Editing a minibinder against VgrG

The target is VgrG from Thioploca ingrica, the tip protein of a type VI secretion system. The sequence used here may represent a single domain.

Target sequence: MNAPVFTQDNLLITVHSPLGENQLLFKNLQGEEQLSGLFHFQLELLSESRRIDFNDILGKPLTVQIQFAPEHTRYLHGIVTRFAQADTDSRFTTYYADIRPWLWQLTR

The site consists of several strands and neighbouring loops. The third strand of an 81-residue minibinder pairs with a target strand through backbone hydrogen bonds.

Starting binder sequence: NKILIKVKVKIEDEDEDEEEEEESYTLLSDKNSPEYKKVAKKADKAVTPALRPRKGGKGRRRVSLTITQLREDEIEELEEQ

This is the structural model for those sequences.
């Protein structure tokens, strides 16, 4: 398996996952947070691989790093509760991942 | 490199009868420009409620957040349509 050609090196928003560096690239986040801190966000992620093993990501931690300003880095830490493969083009396969708080697991 | 970030935040406070707040920000990634720094500061502040939620107060609050990141090649594709 070749190393990824597309990297996160110059992006403002990056994804950290158990798949390793540059395997999932951030495209879109949407969702909501309630007062209790229980959030549900769906991520749209890009990968050069169309053969991601869902067992390597589902139920695992995933972090979205957001750095709009150099002195402020924000992290959204969640657990992947849903992972789906979508369209593939010549460069990327799109994946959707739902993330929820780590503590959400304790309320089950 | 140029990177386009679009941010949309909507805050709903069901217990106080306040109007919904909705703000959108567009960032370009020339991080050294004064224009970028100004918009980036506003966008960073706007996303804080959704990314650092805090228990507190008497109200029920819902924060909706959408963030899109476009790389320079994606921006060029859009401009060429």

Every structure here, and every gain, loss or lack of change, is estimated by computation rather than measured. Each candidate is made from and compared with the parent sequence, meaning the best design so far.

What happens when T48A and L65N are made together? The pair is expected to reduce affinity greatly. Binder Thr48 originally hydrogen-bonds to target Arg74, while binder Leu65 rests against target Leu29 and Phe41. The candidate cannot be placed reliably on the target, so its contacts are unknown. A polar asparagine plausibly suits that hydrophobic patch poorly, but either edit could be responsible.

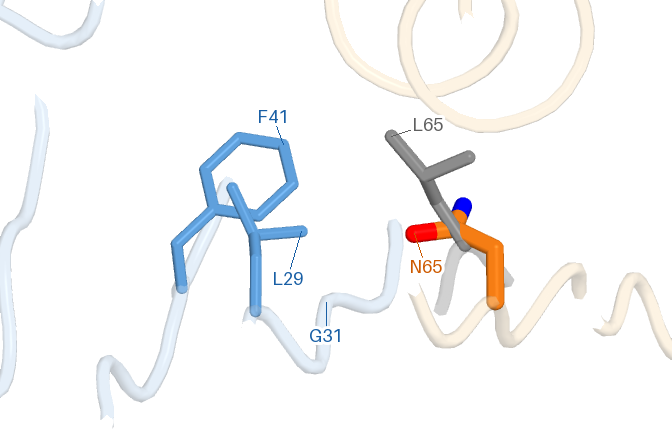
L65N is shown with target Leu29, Gly31 and Phe41, with the old side chain gray, the new one orange and target residues blue. Dashes in these pictures mark polar contacts in a single prediction; some don't hold up in repeat predictions, and the text doesn't count them.

How does R60L fare? Predicted affinity stays about the same, and the parent sequence is kept. Arginine and leucine in this binder loop both merely graze target Leu35, so the change of chemistry probably has little to act on.

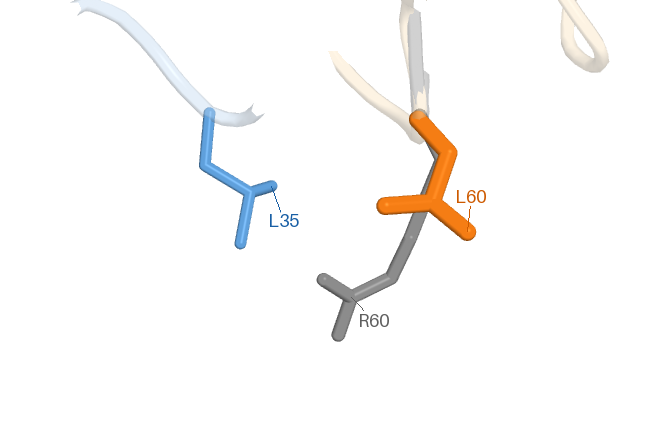
R60L is shown with target Leu35.

What does L27V do in the binder's second strand? It is expected to leave affinity essentially unchanged and is not adopted. The shorter valine loses leucine's contact with target Phe68, while binder Tyr36 gains one with target Leu12, perhaps in compensation.

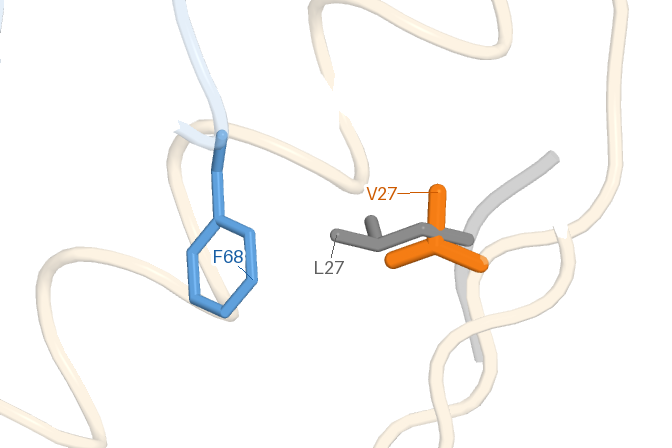
L27V is shown with target Phe68.

What follows from I3V, in a loop near the binder's amino terminus? This edit is expected to enhance affinity, and it joins the parent sequence. Both side chains lie against target Leu11. Valine keeps that hydrophobic contact with less bulk, but the contacts do not explain the gain.

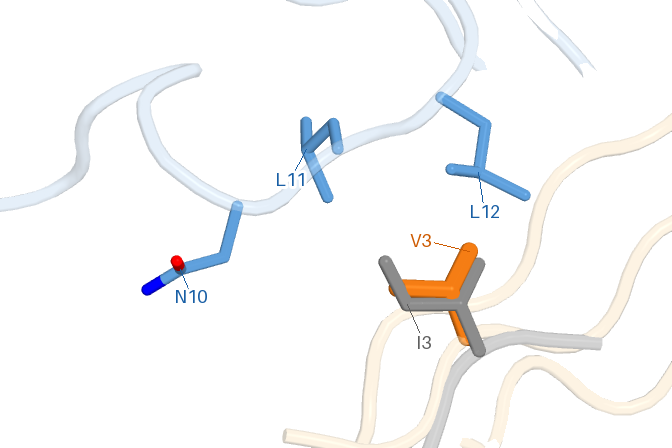
I3V is shown with target Asn10, Leu11 and Leu12.

How does the binder's pairing strand respond to I67W? A large reduction in affinity is expected. Isoleucine touches target Phe26, and tryptophan also reaches target Ile13, Leu29 and Ile66, keeping the backbone bond to Leu29. Elsewhere, binder Leu51 loses target Leu76. The bulky ring may disturb the surrounding fit, so more contact need not mean a better interface.

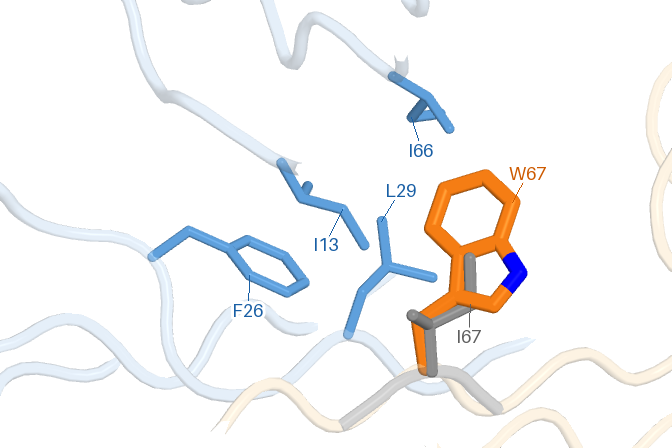
I67W is shown with target Ile13, Phe26, Leu29 and Ile66.

What comes of combining A50G and Q69I? Together they are expected to reduce affinity. Glycine gives up alanine's faint contacts with target Glu33 and Phe41. Binder Gln69 nestles among target Leu11, Ile13 and Phe26 and hydrogen-bonds to the backbone of Leu12 and Ile13. Isoleucine keeps the Phe26 contact and backbone pairing with target Lys27, but has no side-chain amide to make those bonds. That is a likely cost, although the edits are not separated.

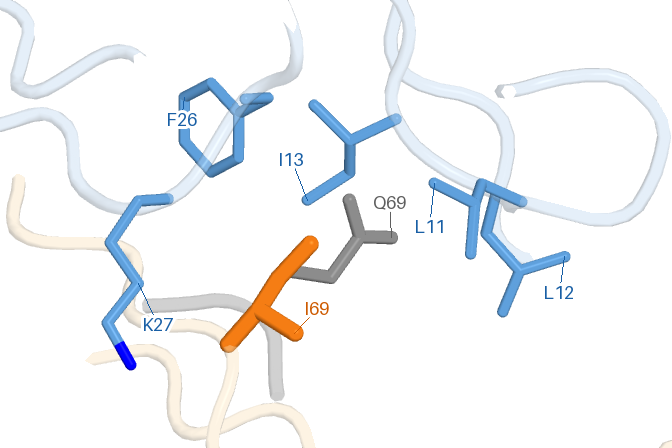
Q69I is shown with target Leu11, Leu12, Ile13, Phe26 and Lys27.

And Q69T with E74Q? This candidate is also expected to reduce affinity. Threonine hydrogen-bonds to the target backbone at Phe26 and Lys27 instead of Leu12 and Ile13, suggesting that a short polar group cannot match glutamine's reach. Neutralizing binder Glu74 removes its salt bridge to target Lys27, which may contribute too.

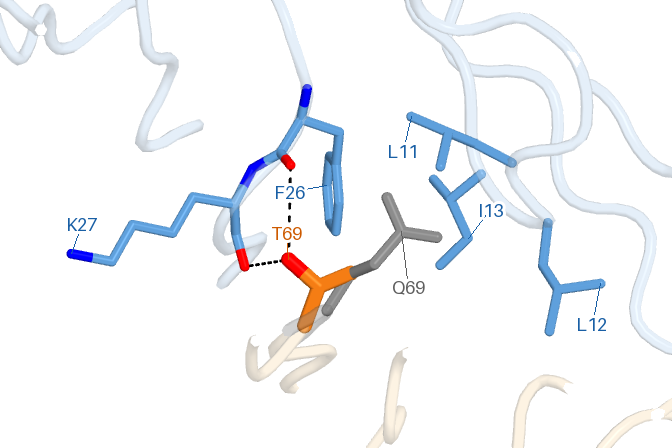
Q69T is shown with target Leu11, Leu12, Ile13, Phe26 and Lys27.

What is the effect of Y36I in the binder's first helix? Affinity is expected to hold steady, and the parent sequence stays. Isoleucine cannot make tyrosine's hydrogen bond to the backbone of target Phe68. Other contacts shift, and new ones, including a bond from binder Ser29 to the backbone of target Asn10, may offset the losses.

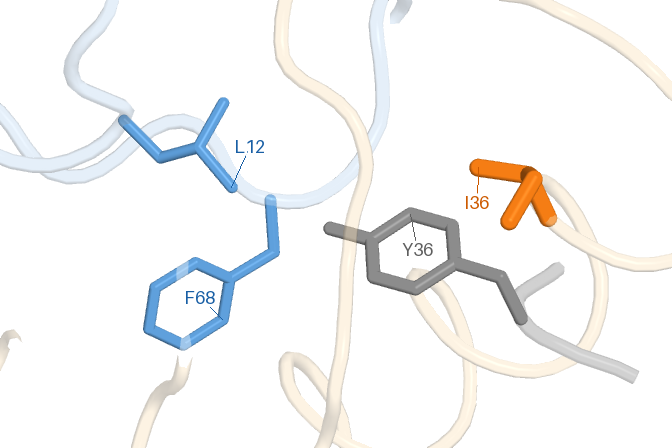
Y36I is shown with target Leu12 and Phe68.

How does the loop edit G59Y turn out? No appreciable change in affinity is predicted, so it is left behind. Despite its size, tyrosine only skims target Leu35, as glycine does. This stretch of the binder appears peripheral to the interface.

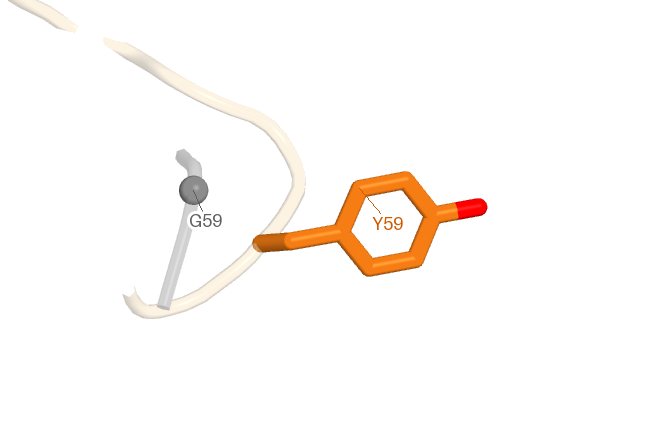
G59Y is shown with no target residue close enough to be drawn.

What if V63R accompanies I67W? The combination is expected to reduce affinity. Binder Arg63 keeps valine's backbone bond to target Glu33 and adds a salt bridge to it. Tryptophan makes the same broad contacts as before, while binder Leu65 loses target Leu29 and binder Leu51 loses target Arg74 and Leu76. The setback is milder than with I67W alone, so the new charge pair may repay part of the cost.

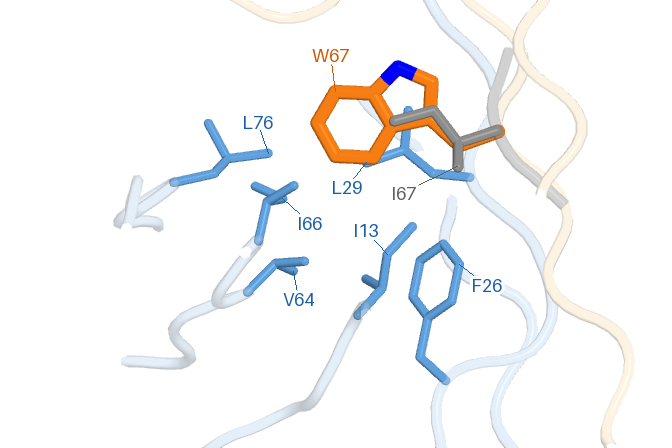
I67W is shown with target Ile13, Phe26, Leu29, Val64, Ile66 and Leu76.

What does D44S do in the binder's first helix? It is expected to enhance affinity and is carried forward. Serine stays against target His72 but gives up aspartate's salt bridge to target Arg74. That arginine trades its contacts with binder Thr48 and Leu51 for contact with binder Pro49 and a hydrogen bond to the backbone of binder Val47. Binder Arg52 also gains a salt bridge to target Glu33. The new arrangement apparently outweighs the lost charge pair.

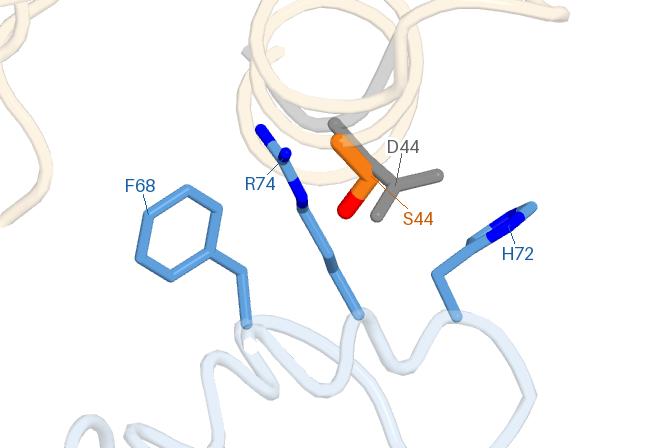
D44S is shown with target Phe68, His72 and Arg74.

How do K2R and L27M fare together? They are expected to enhance affinity, and both enter the parent sequence. Neither lysine nor arginine at binder position 2 holds a lasting target contact. Methionine keeps leucine's contact with target Phe68, and binder Val3 now also reaches target Leu12. A flexible methionine may settle better against the aromatic ring, but neither edit can be credited alone.

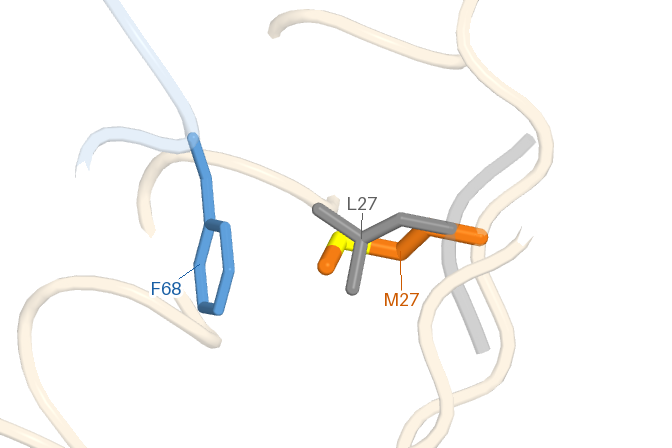
L27M is shown with target Phe68.

What results from M27G with E74D? This pair is expected to reduce affinity sharply. Glycine has no side chain to lay against target Phe68, and binder Val7 loses that ring too. The shorter acid at binder position 74 pairs with target Arg91 instead of Lys27. Since valine at position 27 loses the Phe68 contact without penalty, the cause may lie in glycine loosening the strand, in the switched salt bridge, or in both.

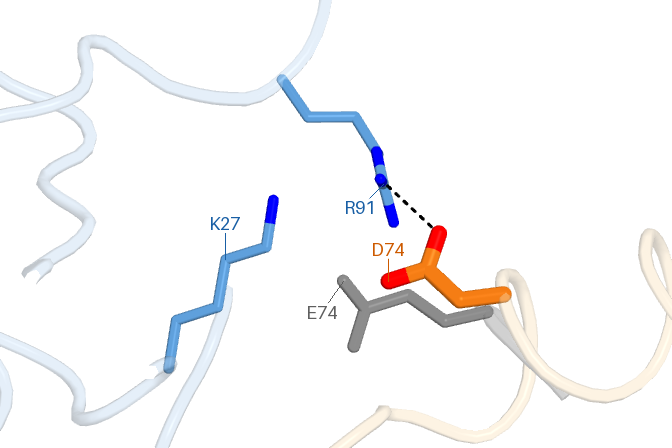
E74D is shown with target Lys27 and Arg91.

What happens with A40S in the binder's first helix? The expected effect on affinity is neutral, and alanine is retained. Serine touches target Phe68 just as alanine does, so there seems to be room here for a small hydroxyl group.

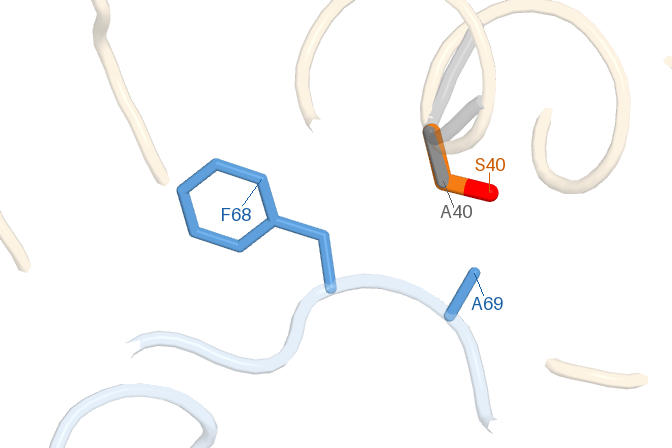
A40S is shown with target Phe68 and Ala69.

And A43S, about one helical turn along? This edit is expected to reduce affinity greatly. Serine again keeps alanine's contact with target Phe68, but the salt bridge between binder Arg52 and target Glu33 disappears. The local contacts do not explain so large a drop. Possibly this position is more enclosed, making a hydroxyl costly to bury.

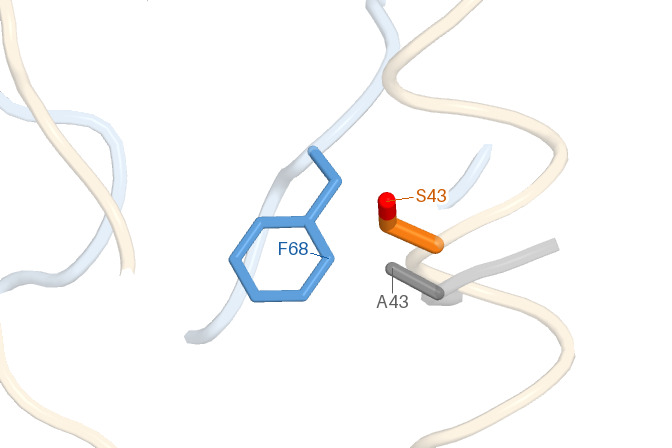
A43S is shown with target Phe68.

Where do Y36V and R71Y lead? A steep reduction in affinity is expected. Valine loses the hydrogen bond to the backbone of target Phe68. Binder Arg71 lies against target Phe92, near the positive charge of target Arg91, whereas tyrosine touches target Leu11 and bonds to the backbone of target Phe26. Binder Ile5 also loses Phe68. The neutral result for Y36I casts suspicion on R71Y, despite its removal of a like-charge pairing, but that edit is not tested alone.

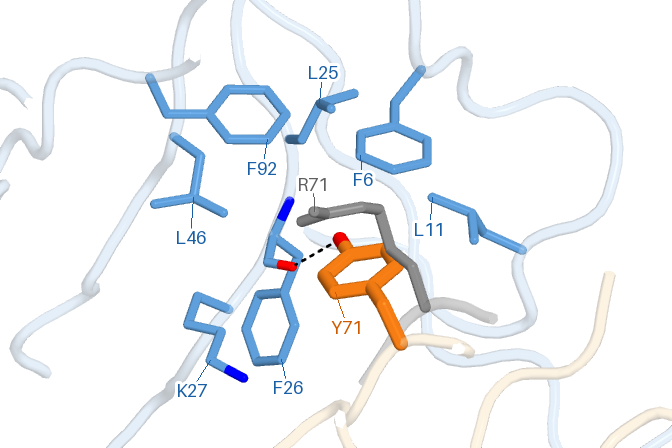
R71Y is shown with target residues including Leu11, Phe26 and Phe92.

What does Q69L do by itself? It is expected to reduce affinity severely. Leucine preserves contact with target Phe26 and backbone pairing with target Lys27, but loses the contacts with target Leu11 and Ile13 and the bonds to the backbone of Leu12 and Ile13. Isoleucine and threonine lose those bonds too, which suggests that this position needs both glutamine's length and its amide.

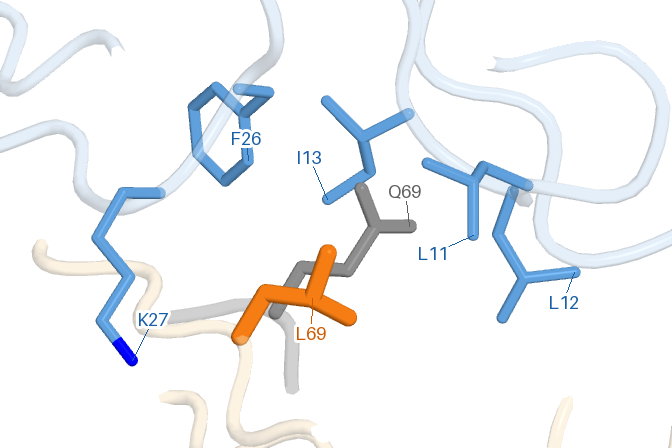
Q69L is shown with target Leu11, Leu12, Ile13, Phe26 and Lys27.

The best design overall carries K2R, I3V, L27M and D44S. Together these edits are expected to enhance affinity greatly over the start, and the interface is modelled with confidence.

Final binder sequence: NRVLIKVKVKIEDEDEDEEEEEESYTMLSDKNSPEYKKVAKKASKAVTPALRPRKGGKGRRRVSLTITQLREDEIEELEEQ

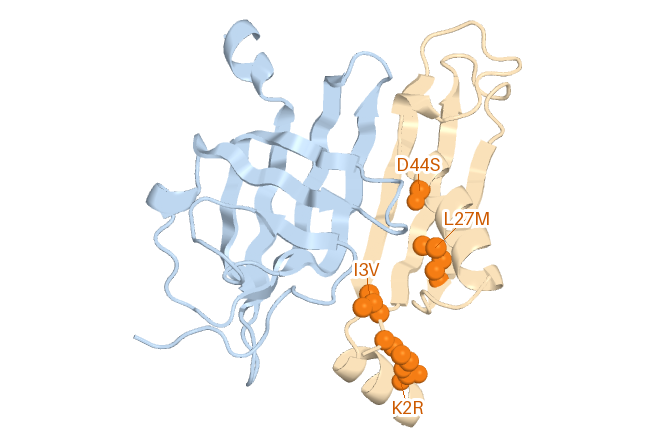
The final complex is shown with the target pale blue, the binder pale orange and the side chains that differ from the start as orange spheres.

Against this target, the predictions favor a binder strand in which Val63, Leu65, Ile67 and Gln69 pair with the backbone of target Glu33, Gly31, Leu29 and Lys27. They prefer medium-sized hydrophobic side chains at binder positions 65 and 67, and glutamine at 69 to reach the target backbone at Leu12 and Ile13. Around target Phe68, they favor a nonpolar cradle of binder Ile5, Val7, Met27, Ala43 and Val47, with alanine or serine at 40. Valine at binder position 3 suits target Leu11 and Leu12, and serine outperforms aspartate at 44, beside target His72. The best design also keeps binder Arg71 against target Phe92 and acidic side chains facing target Lys27 and Arg91.

Binder positions 36, 59 and 60 tolerate the single edits tried without benefit. The predictions disfavor tryptophan at 67, serine at 43 and replacement of Gln69. Less certainly, because they appear only in paired edits, they also argue against asparagine at 65, glycine at 27, tyrosine at 71 and changes to Glu74.